# Designing a minibinder for a Streptomyces recombinase

The target is a resolvase/invertase-type recombinase catalytic domain-containing protein from Streptomyces.

Target sequence: MTRTSTPAVLYICASRSQDVPGVAHERAVQEGRDFAVKNGLRIVAEIVDRYGEPVPQRRAGWLRVREMAEQGEAEVVITRWPNALSPVSEFRHPELDHLGRHGAQLFFSWAPLSAMAGGGGAR

Starting binder sequence: NKYDKILEDFANRYKAKGGSKAAMYAAFAEIQEKYPGLDDDDLAELFDMAKAFARKYREEHGLPQ

Computed backbone of the complex, before any changes:
């Protein structure tokens, strides 16, 4: 029950144009959904930001992800690449800490969880 | 190809790590850290090419897929 009912947000920040789907955007969505199925996650929201802003808290979609974690609506955040959270690692760490303080965890779906053992995941 | 230098960097890292499937993921993680300006479109194309290179390498060297 808990594994199949674990609520997750699929976060996409993949294209500089949110109005014209690109191949990378479509792949990120499909990989994220496949990742959720393989890992017993239930996607409760798919949230999209336009790529460009390196500070996550300046993106409306990411602020909504933060709010969902704060309210306990999501226990997992799925995004494809670390650069979707931010191309700057120093901007990623505070967001990962924030999610963790609210009982949520971020996974990068570009690689299987087994490949992330020992530090490949959101750390 | 506009990714030629990055793919060469990936190939060198991948081979240095032993050319396994796990090495492919580890090498590509290093590429993401070294080239932080790559957007999702760049990463998707690079990763497809990196996977294809690694698959061919393992076939040519008799390594597990």

All structures and effects on binding described here are computed predictions, not measurements.

1. With Phe28Ser and Phe47Leu, the binder ranks far worse than the starting design. The original phenylalanines, on helices 2 and 3, both rest against the target's Trp81 and Trp110, and the variant has no reliable predicted placement. Smaller side chains probably cover those broad rings poorly, though neither replacement is tested alone.

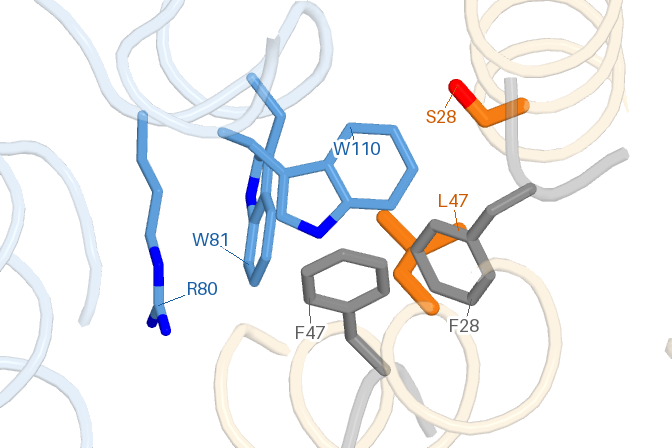
Phe28Ser and Phe47Leu near the target's Arg80, Trp81 and Trp110, with old side chains gray, new ones orange and target residues blue. In every panel, a dashed line is a polar contact in that particular model; the text goes by what most predictions agree on, which may be fewer bonds.

2. Tyr25Arg, Glu33Asp, Phe47Ala and Asp48Asn together rank far worse than the start, and the binding mode becomes uncertain. The binder gives up two aromatic rings that touched the target's Trp110, as well as the charge that paired with the target's Arg27. Any of these losses could contribute.

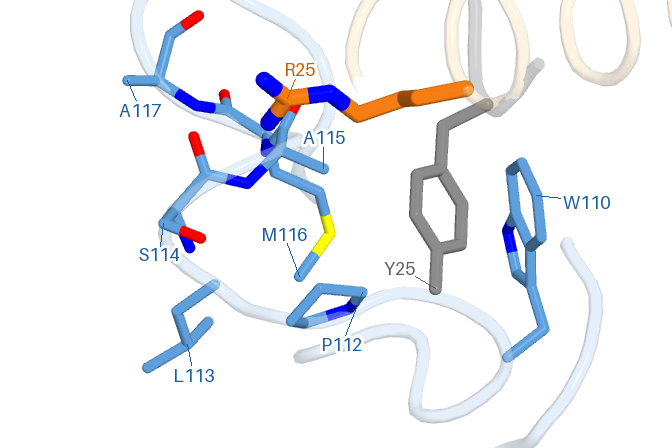
Tyr25Arg, with the variant laid onto the earlier design's pose, near the target's Trp110, Pro112 and Ala115.

3. Ala44Ser, in helix 3, ranks better than the start. The alanine only grazes the target's Arg27, Arg80 and Trp81, whereas serine forms a hydrogen bond to Arg80. Its hydroxyl appears to give the arginine a polar partner while adding little bulk. This variant becomes the best design so far.

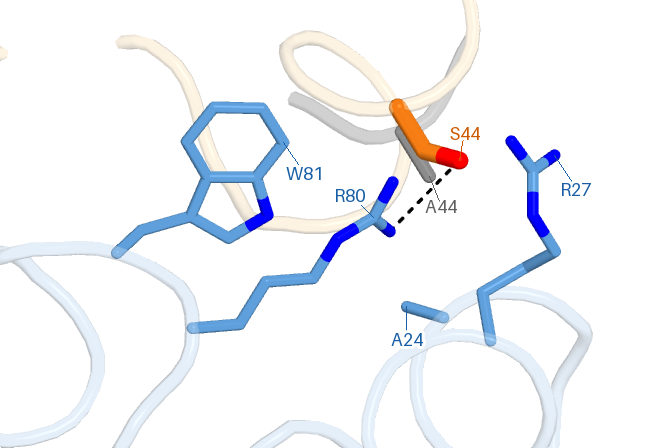
Ala44Ser beside the target's Arg27, Arg80 and Trp81.

4. Adding Tyr25Phe and Asp41Ile leaves the ranking about the same, so neither is kept. Phenylalanine preserves the tyrosine's contacts with the target's Trp110, Ala111, Pro112 and Ala115, suggesting that the ring matters more than the hydroxyl. The isoleucine reaches the target's Ser15 and Ser17, but the binder's Asp40 loses a hydrogen bond to the target's Trp81.

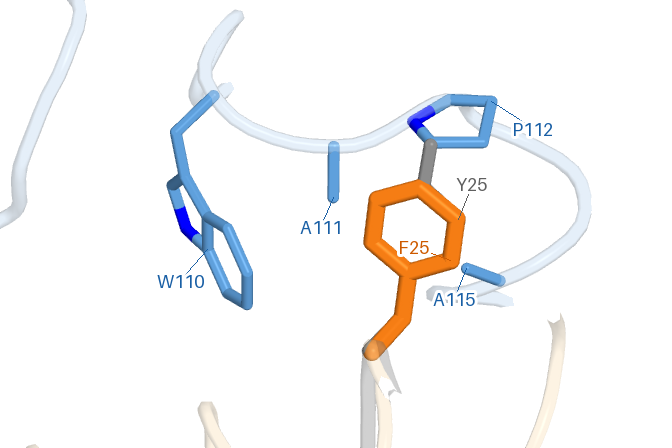
Tyr25Phe with the target's Trp110, Ala111, Pro112 and Ala115.

5. The variant with Lys5Glu and Gln32Val ranks about level with the best design so far and is set aside. Binder position 5, on helix 1, makes no lasting contact. At position 32, on helix 2, valine stays against the target's Trp81 but trades Trp110 for Pro82. The hydrogen bond from the binder's Asp40 to Trp81 again disappears.

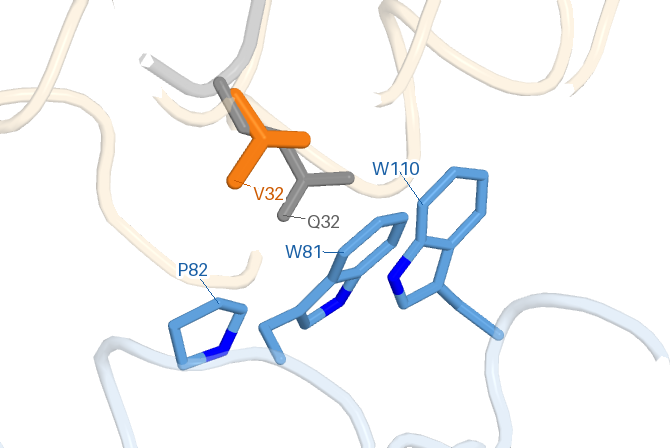
Gln32Val near the target's Trp81, Pro82 and Trp110.

6. On its own, Tyr25Met ranks far worse, and the binder can no longer be placed with confidence. Methionine is hydrophobic, but it is flexible and has no flat face. The target's surface around Trp110 and Pro112 seems to call for a ring at this helix 2 position.

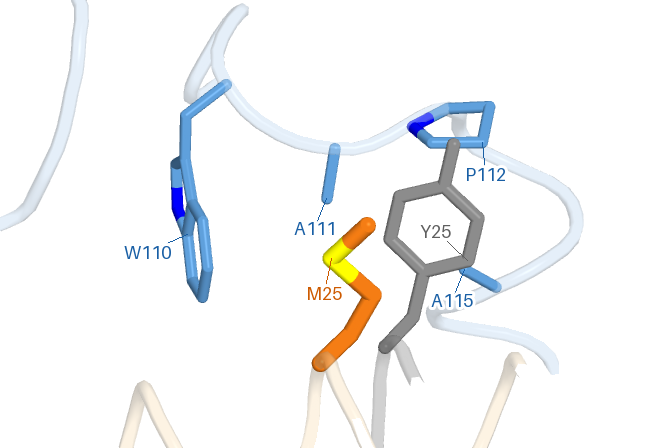
Tyr25Met beside the target's Trp110, Ala111, Pro112 and Ala115.

7. Gln32Leu with Asp41Glu ranks better, and both replacements carry forward. Leucine keeps the glutamine's contacts with the target's Trp81 and Trp110 and adds Pro82, while binder position 41 only brushes the target's Ala24 before and after. A nonpolar side chain that reaches both tryptophans is the likelier explanation, although the pair cannot be separated.

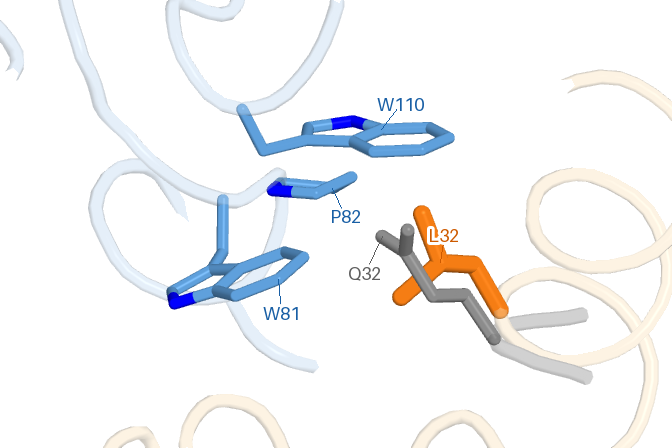
Gln32Leu with the target's Trp81, Pro82 and Trp110.

8. Combining Ala29Asp, Leu32Asp, Leu38Asp and Asp40Glu gives a variant that ranks far worse, with no dependable predicted complex. The binder's Ala29 and Leu32 both lay against the target's Trp110, where burying a carboxylate would probably be costly. The other replacements may disturb the binder's loop and the start of helix 3, which met the target's Asn83 and Trp81, respectively.

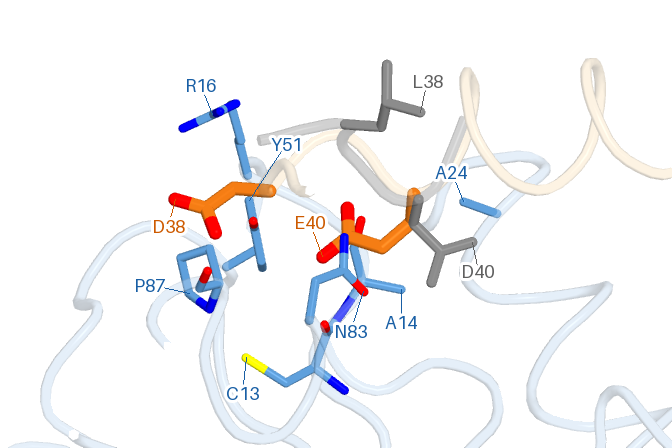
Asp40Glu and Leu38Asp, with the variant laid onto the earlier design's pose, near the target's Ala14, Arg16, Tyr51 and Asn83.

9. Ala22Glu and His61Asn make essentially no difference to the ranking and are not retained. Neither binder position has a steady contact with the target before or after, which fits the neutral result.

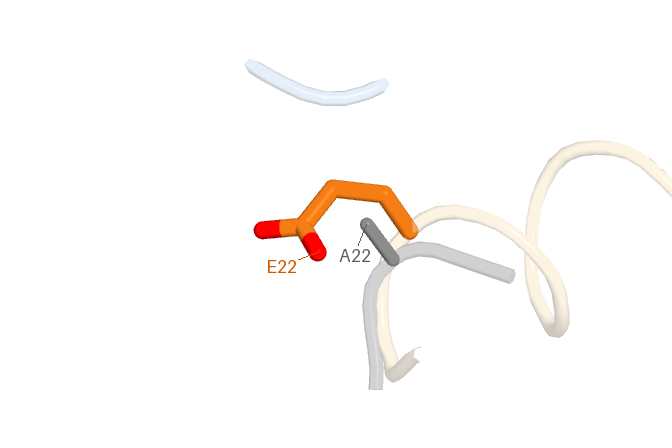
Ala22Glu, with no target residue close enough to be drawn.

10. With Tyr25Trp, Leu38Glu, Glu41Lys and Ser44Met, the design ranks far worse, and its position on the target is unresolved. Methionine cannot reproduce the serine's hydrogen bonds, which in the best design so far reach the target's Arg27 and Arg80. Tryptophan may also be too large for binder position 25, but the cause cannot be pinned on one replacement.

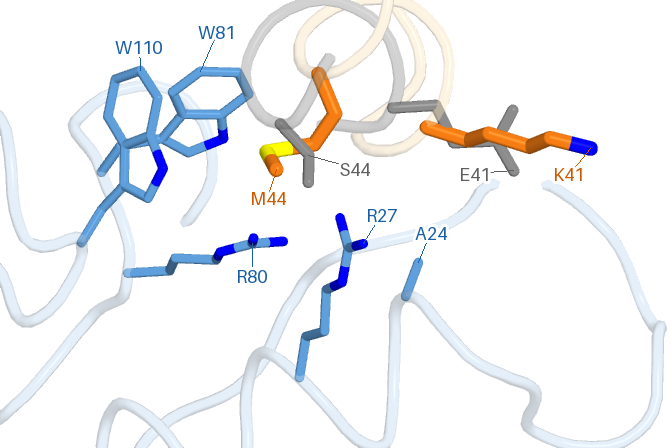
Ser44Met and Glu41Lys near the target's Ala24, Arg27, Arg80 and Trp81.

11. Glu33Asp, Ser44Asp, Ala54Ser and Glu59Ala together rank better, and all four join the best design so far. The binder's Asp44 exchanges the serine's hydrogen bonds for a salt bridge to the target's Arg80 and a hydrogen bond to Trp81. The binder's Asp33 forms a salt bridge with the target's Arg123, which the glutamate hardly reached. Binder positions 54 and 59 have no steady contacts, so the new charge pairs plausibly explain the gain.

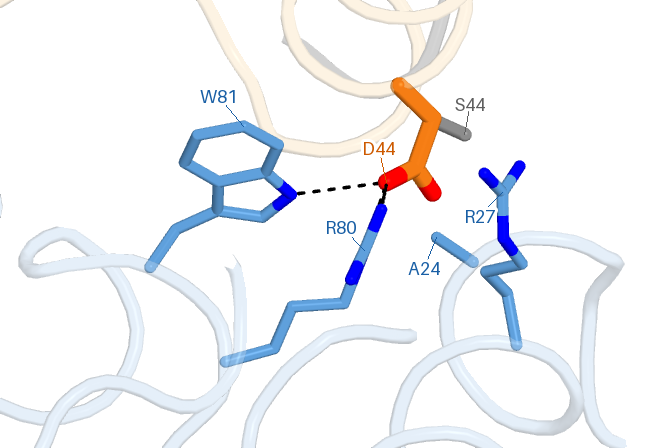
Ser44Asp beside the target's Arg27, Arg80 and Trp81.

12. The combination of Ala23Ser, Ala26Glu, Leu32Met and Lys56Glu ranks worse and is dropped. Of these binder positions, only 32 lies at the interface, where methionine touches the target's Trp81 and Trp110, as leucine does, plus Pro82. The binder's Asp44 loses its hydrogen bond to Trp81 but gains a salt bridge to the target's Arg27. These contacts do not clearly explain the decline.

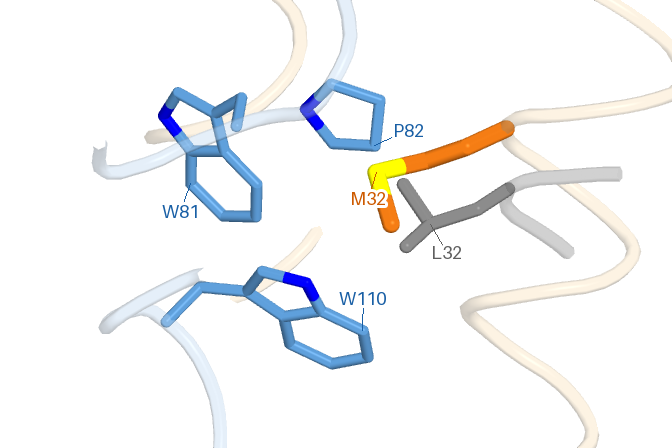
Leu32Met with the target's Trp81, Pro82 and Trp110.

13. Phe28Met paired with Glu41Met ranks far worse. The binder's Met28 keeps contact with the target's Trp110 but loses Trp81, which also loses its hydrogen bond with the binder's Asp44. New contacts from the binder's Met41 to the target's Ser17, Val20 and Val23 do not rescue the variant. The reduced contact with Trp81 is a likely cause.

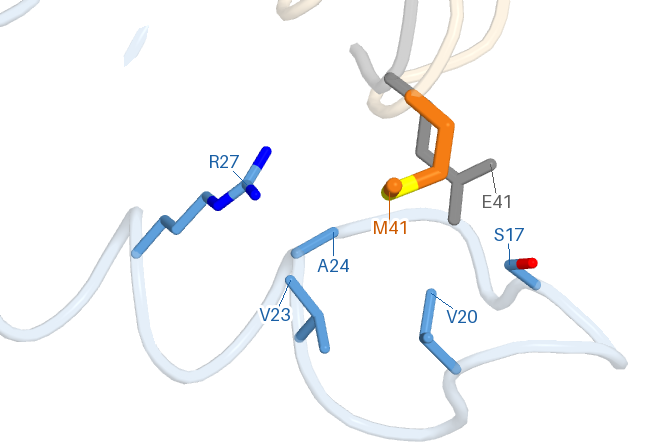
Glu41Met near the target's Ser17, Val20 and Val23.

14. The single replacement Asp44Glu ranks worse. Glutamate lies along the target's Arg27 and forms salt bridges with both it and Arg80, but gives up the hydrogen bond to the target's Trp81. Since the charge is unchanged, the shorter aspartate probably fits the local geometry better. An extra salt bridge does not guarantee a gain.

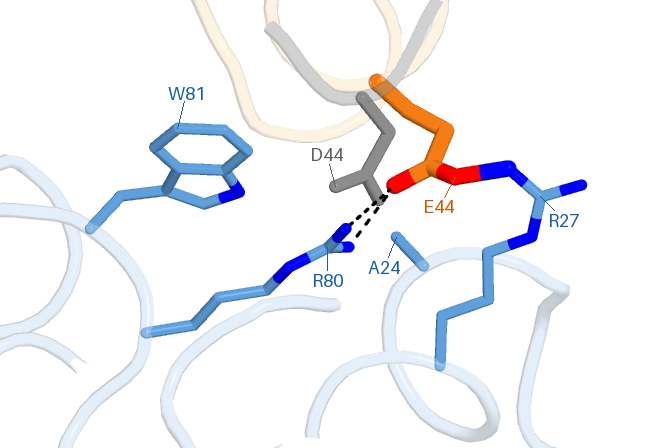
Asp44Glu beside the target's Arg27, Arg80 and Trp81.

15. A variant carrying Tyr25Arg and Leu38Ser ranks far worse. Arginine still meets the target's Trp110 and Pro112 but loses Ala111 and Ala115. In the binder's loop, serine retains the backbone hydrogen bond to the target's Asn83 and adds one to Tyr51, while the binder's Asp40 loses its own bond to Asn83. Removing the ring is a reasonable suspect, given variant 6.

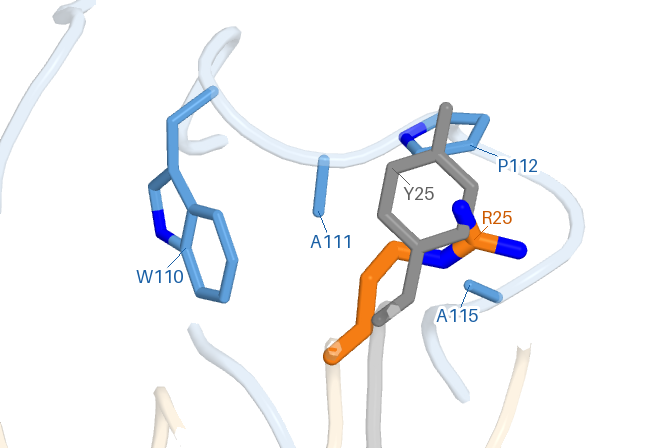
Tyr25Arg with the target's Trp110, Ala111, Pro112 and Ala115.

16. Leu32Arg and Leu38Phe rank far worse, leaving no trustworthy predicted arrangement. Arginine brings a charge to where leucine lay against the target's Trp81 and Trp110, and phenylalanine may crowd the binder loop that bonds to the target's Asn83. Either could be responsible.

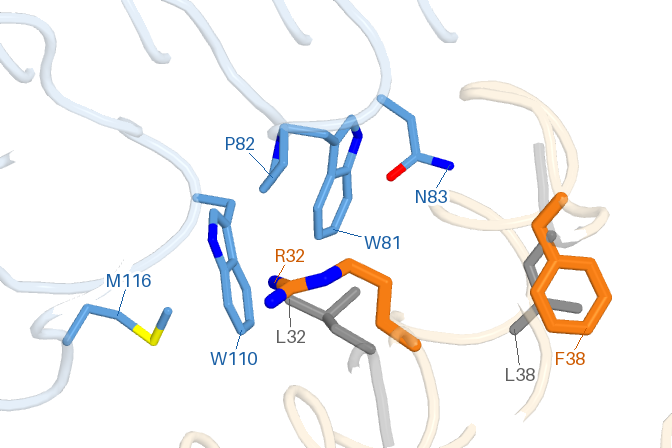
Leu32Arg and Leu38Phe near the target's Trp81, Pro82, Asn83 and Trp110.

17. With Phe28Trp and Asp39Glu, the binder ranks worse, and the best design so far stands. The new tryptophan still contacts the target's Trp81 and Trp110. In the loop, where aspartate only skimmed the target's Asn83, glutamate pairs with the target's Arg16 and touches Tyr51. The contacts alone do not account for the result, though the larger ring may fit less well.

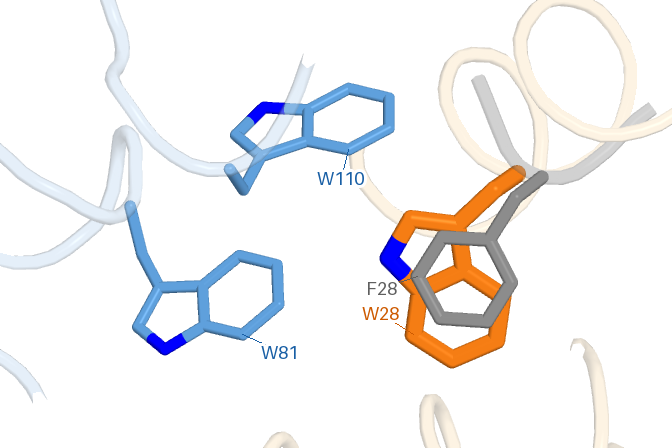
Phe28Trp beside the target's Trp81 and Trp110.

The best design overall is variant 11, which ranks far better than the start and has a confidently predicted interface. Relative to the starting binder, it carries Gln32Leu, Glu33Asp, Asp41Glu, Ala44Asp, Ala54Ser and Glu59Ala.

Final binder sequence: NKYDKILEDFANRYKAKGGSKAAMYAAFAEILDKYPGLDDEDLDELFDMAKAFSRKYRAEHGLPQ

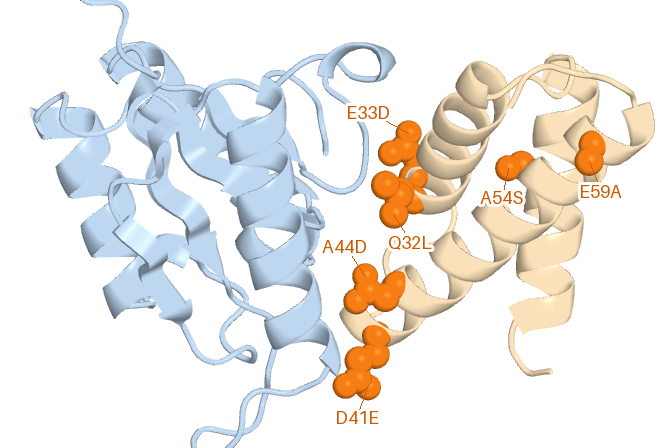
The whole final complex, with the target pale blue, the binder pale orange and side chains that differ from the start as orange spheres.

The predictions favor a binder that covers the target's Trp81 and Trp110 with nonpolar side chains. The binder's Phe28, Leu32 and Phe47 touch both tryptophans, with Ala29 and Leu43 alongside. Binder position 25 extends this patch toward the target's Pro112 and Ala115, and it appears to need a six-membered aromatic ring, either tyrosine or phenylalanine.

Around that core, the predictions favor short acidic side chains facing arginines: the binder's Asp44, Asp33 and Asp48 pair with the target's Arg80, Arg123 and Arg27, respectively. The binder's Asp40 and the backbone of its Leu38 add hydrogen bonds to the target's Asn83.

The clearest things to avoid are methionine at binder position 25 and lengthening Asp44 to glutamate, since each ranks worse on its own. Variants that replace the binder's Phe28, Leu38 or Phe47, or put a charge at position 25 or 32, also fare poorly in the predictions, although that evidence comes only from combined replacements.